Student: The target is an SSCRP protein from Trichoderma, and the binder is a nanobody. What is the site like?

Target sequence: MRFSEIFTFVACLATTAMAGADDKTPKASPSVYVCEHVGFGGLCRHLGAPLDSCQNVPADLNHKLSAVRPNLAAGVCRFYDDFNCQGNSFISTYPGVSDIVSIHPAFNDKIISFKCTGI

Starting nanobody: QVQLVESGGALVQPGGSLRLSCAASGFTFPTTITRWYRQAPGKEREWVAGISSIHGYTKYEDSVKGRFTISRDDARNTVYLQMNSLKPEDTAVYYCAKLVVISDTGAKTYWGQGTQVTVSS

Folding the sequences together gives this model.
């Protein structure tokens, strides 16, 4: 009996990039670039985006973000207005949103957590 | 009606090559990411490779790097997996999956039915 059955399983991906054991050469890690001001101005930071793992924005940046940019390795990212990927959300992919005030006004200074799918 | 159809699976000898195709139809939104997965008998499904549709950014599982190449043909709405230097451990059912962003808040993954690749002497 063969295990060639059809299934609708959404795979939970674990990549070797998270292990660090094979990192003799640089590898792109999933990350999100976030900034206080529209156009990627003000205080900015690269936040790690481990795949399918909810990330809370650091306390010095939560309630302050007006621009976000997932890198290509981050895949599809969802940005939330509460901790632990709760509340309302919007989706973004590279090159991100340079002007949250204009594009997602309900989320300006409201982003508190995010989660990304990877490639 | 959304459809993903994989094709190109076959029986090949070790060291051989195959090209898998994942043809998409019926999508009303652009695909954001296309991935290949595989599942060998008695094993969990594993991710093999992915490509972003707009930017062409690719990533590969370590055991296939340098042997497999994911690519796309936007005119045919098709993604390929070129598999070279095939090994018996590459034997599996290969699935394509497409992640589609359908709104500011909605995303969905669609799966094909799979195509069998067998590598044996």

Tutor: It spans helix, strand and loop residues, with a hydrophobic patch around Leu72, Val76 and Ile91. It also includes the C-terminal Thr117, Gly118 and Ile119, whose backbone forms hydrogen bonds with the nanobody's Arg35. Numbering is sequential along each chain, with no antibody scheme. All structures and binding effects here are computed, not measured.

Student: In CDR3, binder Thr105 hydrogen-bonds through its backbone to target Arg78. What does Thr105 to Met do?

Tutor: It is predicted to diminish binding. Met105 keeps that bond and reaches target Ser89, but the pose shifts, perhaps to accommodate the longer side chain.

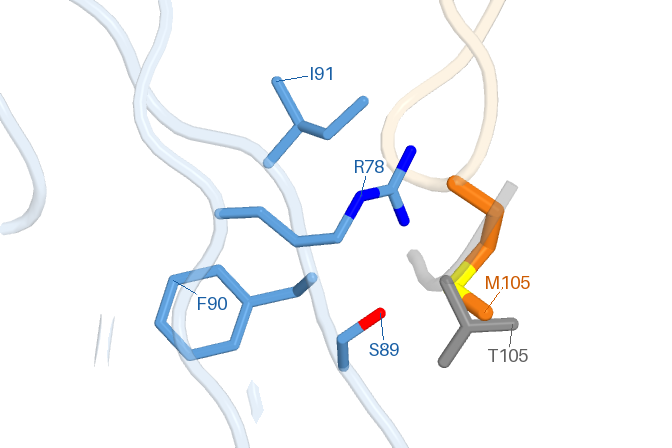
Thr105 to Met, with the old side chain gray, the new one orange, and target Arg78, Ser89, Phe90 and Ile91 blue. Throughout, dashed lines are the polar contacts of just the one model drawn; the description keeps to bonds found in a majority of the models.

Student: Tyr57 in CDR2 lies against target Leu72, Ala73 and Ile119. What about Tyr57 to Ala?

Tutor: The modelled interface deteriorates. The nanobody moves, Ala57 meets target Pro26 instead, and binder Arg35 loses its bond to the target's Ile119 backbone. The ring probably braces this region.

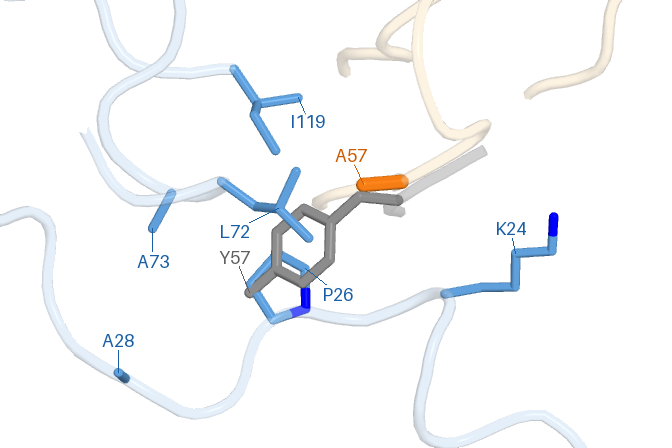
Tyr57 to Ala, with target residues including Pro26, Leu72, Ala73 and Ile119.

Student: Gly50 in CDR2 just grazes target Ile119. How does Gly50 to Ile fare?

Tutor: It is predicted to be strongly deleterious. No reliable pose emerges, possibly because a branched side chain has no room beside the target's C-terminus.

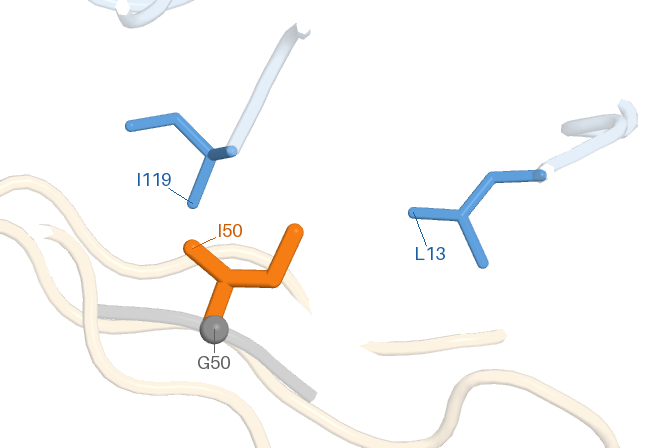
Gly50 to Ile, overlaid on the earlier pose with target Leu13 and Ile119.

Student: In CDR1, Thr32 rests on target Val76. And Thr32 to Ile?

Tutor: That edit is predicted to diminish binding. Ile32 contacts target Thr93 instead, in a shifted pose, so the extra bulk may fit poorly against Val76.

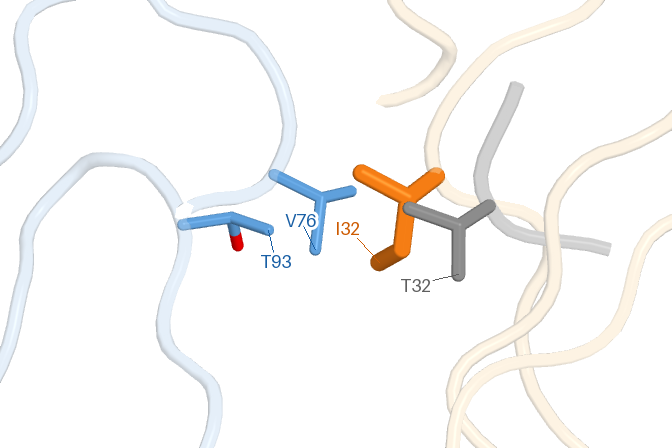
Thr32 to Ile, with target Val76 and Thr93.

Student: His55 in CDR2 contacts target Leu72 and Tyr94. What happens with His55 to Trp?

Tutor: The modelled interface improves, making this variant the best design so far. The pose adjusts, and Trp55 keeps both partners. Its larger ring likely covers more of their hydrophobic surface.

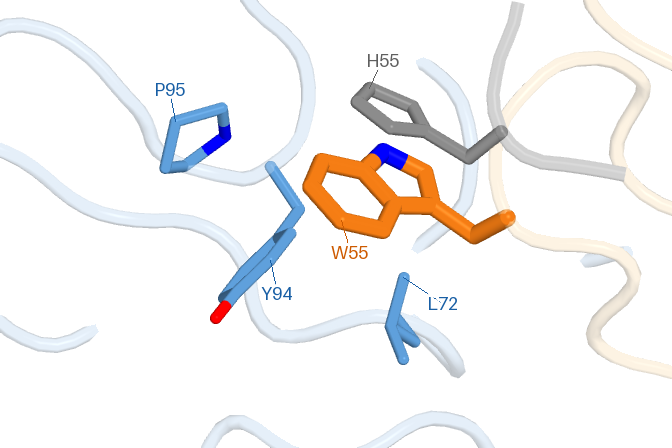
His55 to Trp, with target Leu72, Tyr94 and Pro95.

Student: With Trp55 carried forward, what about Thr32 to Arg, at the position touching target Val76?

Tutor: It is predicted to be deleterious. Arg32 only brushes target Val76 and Thr93. Both replacements are larger than threonine and loosen the Val76 contact, suggesting that a small residue fits better.

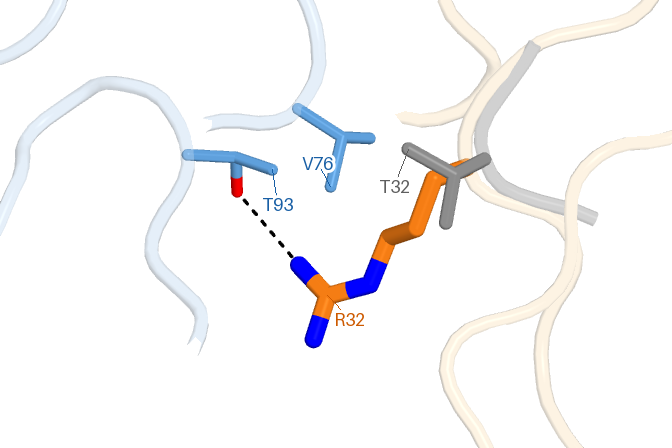
Thr32 to Arg, with target Val76 and Thr93.

Student: Leu99 in CDR3 sits against target Val76 and Thr117. What does Leu99 to Asp do?

Tutor: The modelled interface deteriorates sharply, leaving no dependable pose. Burying a charge against valine in place of a hydrophobic side chain is probably costly.

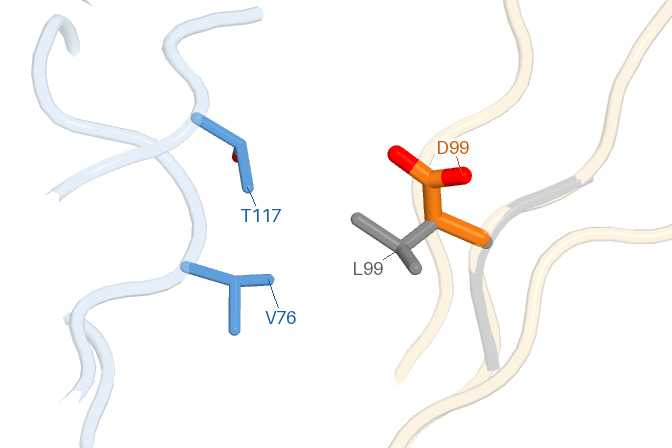
Leu99 to Asp, overlaid on the earlier pose with target Val76 and Thr117.

Student: Ser103, also in CDR3, lightly touches target Ile91. How about Ser103 to Phe?

Tutor: It is predicted to diminish binding greatly. The nanobody cannot be placed with confidence, and serine's faint contact does not explain why. The loop's shape may be involved.

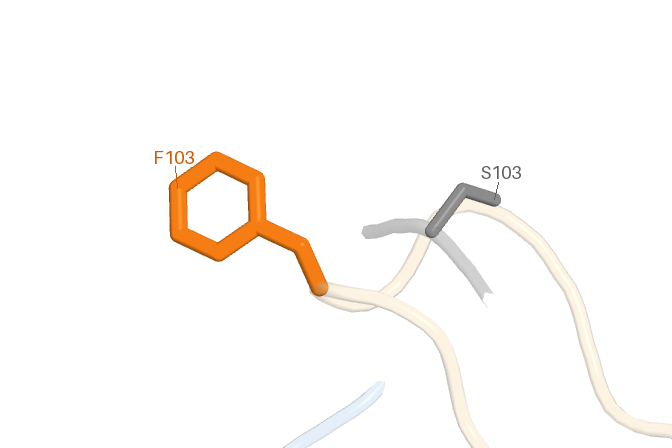
Ser103 to Phe, overlaid on the earlier pose, with no target residue near enough to draw.

Student: Val101 in that loop nestles against target Val76 and Ile91. What follows from Val101 to Tyr?

Tutor: The prediction is strongly deleterious, with no trustworthy pose. Valine seems to fill a snug hydrophobic space that tyrosine would overfill.

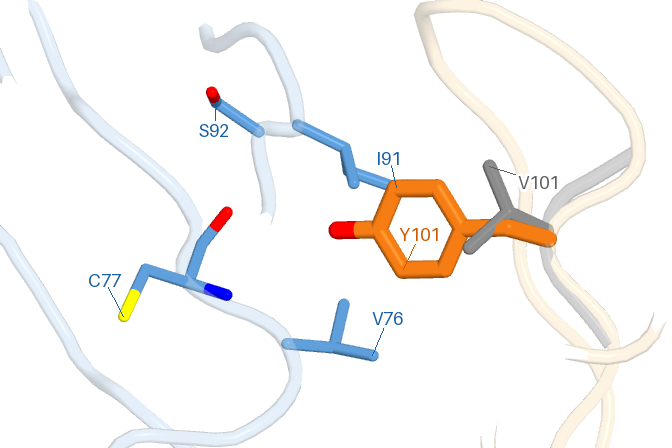
Val101 to Tyr, overlaid on the earlier pose with target Val76, Cys77, Ile91 and Ser92.

Student: Ile33 in CDR1 touches target Gly75 and Ile119. What about Ile33 to Val?

Tutor: The modelled interface deteriorates severely. Val33 retains Ile119 but loses Gly75. Although only one carbon is removed, that length may be needed to bridge the two parts of the site.

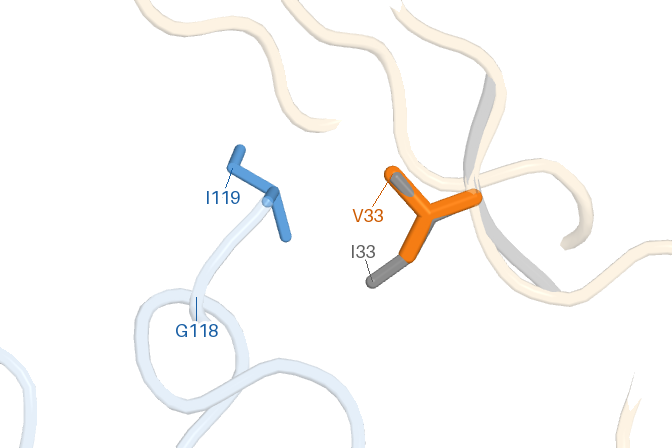
Ile33 to Val, with the old binder overlaid on the new pose beside target Gly118 and Ile119.

Student: Ala107 in CDR3 skims target Arg78 and Ile91. And Ala107 to Val?

Tutor: It is predicted to be about neutral, so alanine stays. Val107 settles against target Ile91, while binder Leu99 loses its contact with target Val76. The gain and loss may cancel.

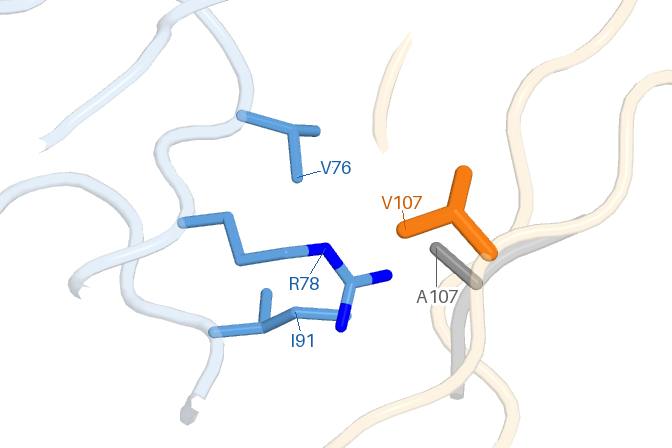
Ala107 to Val, with target Val76, Arg78 and Ile91.

Student: Its neighbor Gly106 also grazes target Arg78 and Ile91. What does Gly106 to Glu do?

Tutor: It is predicted to boost binding, and it joins the best design so far. Glu106 still touches both only lightly, while binder Trp55 gains a hydrogen bond to the target's Tyr94 backbone. A negative charge near Arg78 might help, but no salt bridge appears, so the cause is uncertain.

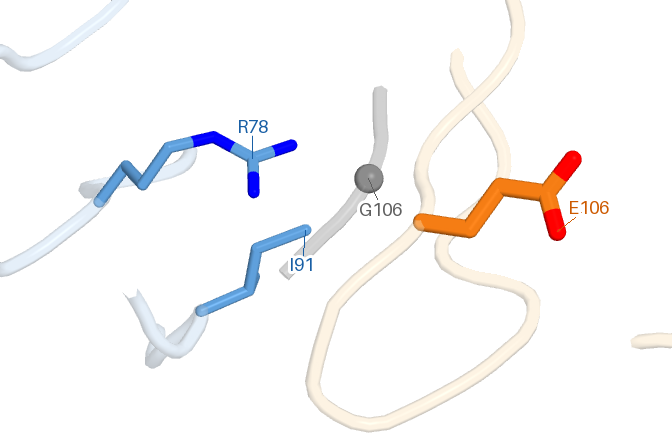
Gly106 to Glu, with target Arg78 and Ile91.

Student: Back at binder Gly50, with its slight contact to target Ile119, how does Gly50 to Tyr fare?

Tutor: This variant is predicted to diminish binding drastically. As with isoleucine, no reliable pose results, which again suggests too little room for bulk.

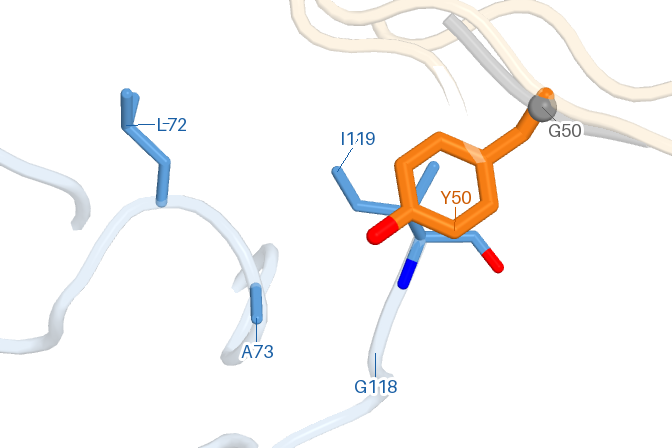
Gly50 to Tyr, overlaid on the earlier pose with target Leu72, Ala73, Gly118 and Ile119.

Student: What about Leu99 to Asn, replacing the leucine that meets target Val76 and Thr117?

Tutor: It is predicted to be highly deleterious. Asn99 hardly reaches Val76. Binder Arg35 gains a hydrogen bond to target Thr117, but binder Trp55 loses its bond to target Tyr94. Since asparagine is uncharged, lost hydrophobic packing is the likelier common explanation for both Leu99 variants.

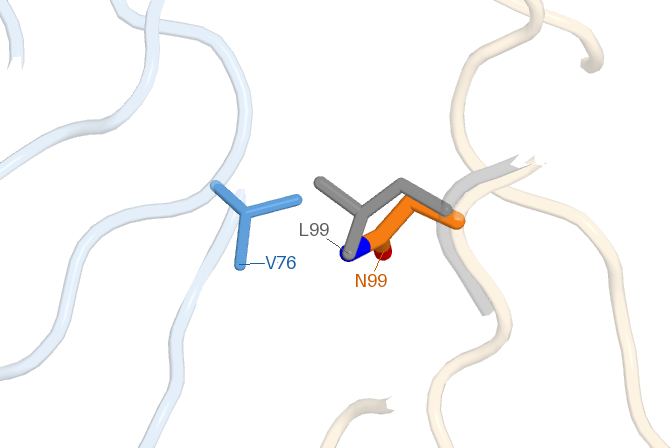
Leu99 to Asn, with the old binder overlaid on the new pose beside target Val76.

Student: Thr31 in CDR1 has no consistent contact with the target. What happens with Thr31 to Ile?

Tutor: The modelled interface improves, and the edit is kept. Ile31 lies against target Thr93, and binder Ile33 now reaches target Val76, although Trp55 gives up its hydrogen bond to target Tyr94. The wider nonpolar contact probably outweighs that loss.

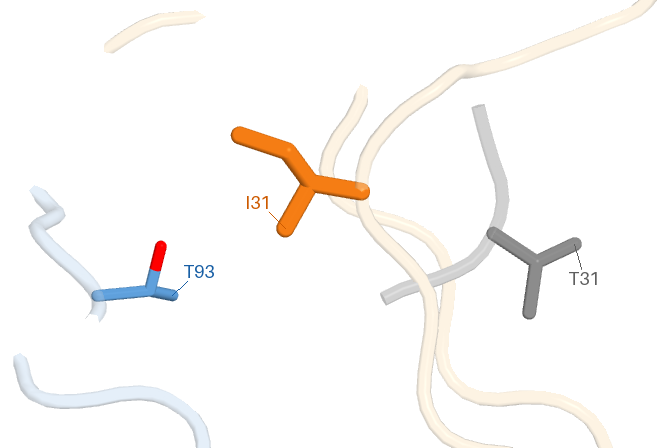
Thr31 to Ile, with the old binder overlaid on the new pose beside target Thr93.

Student: And Thr105 to Val, where the binder's backbone bonds to target Arg78?

Tutor: Predicted binding is essentially unchanged, so threonine stays. Val105 preserves the bond. Valine is close to threonine in size, which may be why it is tolerated better than methionine.

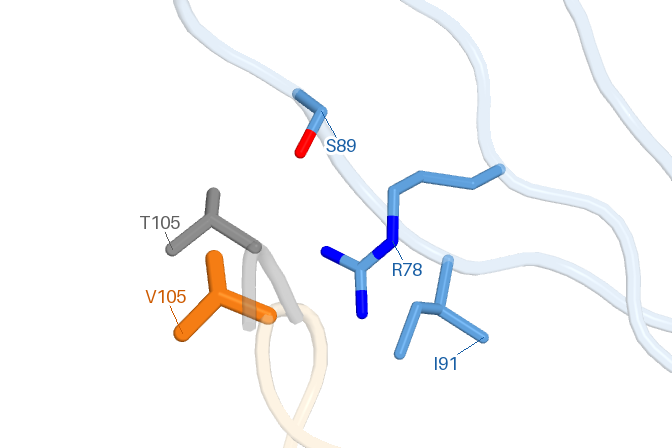
Thr105 to Val, with target Arg78, Ser89 and Ile91.

Student: Which design comes out best overall?

Tutor: The one combining Thr31 to Ile, His55 to Trp and Gly106 to Glu. Together these edits are predicted to boost binding greatly over the start, and the interface is modelled with confidence.

Final nanobody: QVQLVESGGALVQPGGSLRLSCAASGFTFPITITRWYRQAPGKEREWVAGISSIWGYTKYEDSVKGRFTISRDDARNTVYLQMNSLKPEDTAVYYCAKLVVISDTEAKTYWGQGTQVTVSS

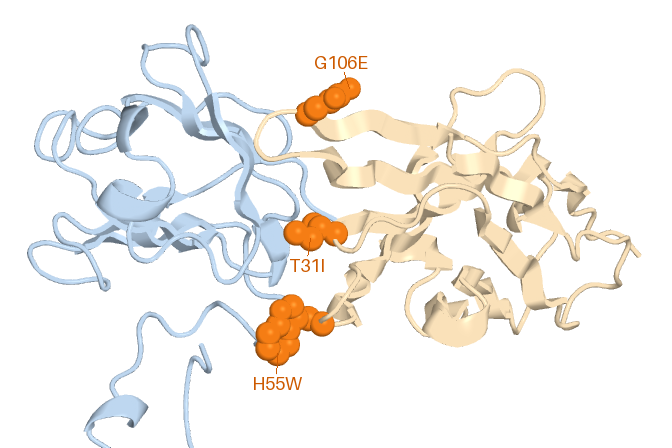
The whole final complex, with the target pale blue, the binder pale orange, and binder Ile31, Trp55 and Glu106 as orange spheres.

Student: So what does this target want from a binder?

Tutor: The predictions favor closely fitted aliphatic side chains at the center: binder Ile33 against target Gly75, Val76 and Ile119, Leu99 against target Val76 and Thr117, and Val101 against target Val76 and Ile91. Binder Ile31 extends this to target Thr93. They also favor large aromatics, Trp55 and Tyr57, around target Leu72, and, for less clear reasons, Glu106 near target Arg78.

Hydrogen bonds complete the modelled interface. Framework Arg35 and Trp47 hold the target's C-terminal backbone, while the backbones of binder Asp104 and Thr105 engage target Ile91 and Arg78. Of those four binder positions, only 105 is varied here.

The predictions argue against bulk at binder positions 32, 50, 101 and 103, methionine at 105, polar residues at 99, and shortening Ile33 or Tyr57.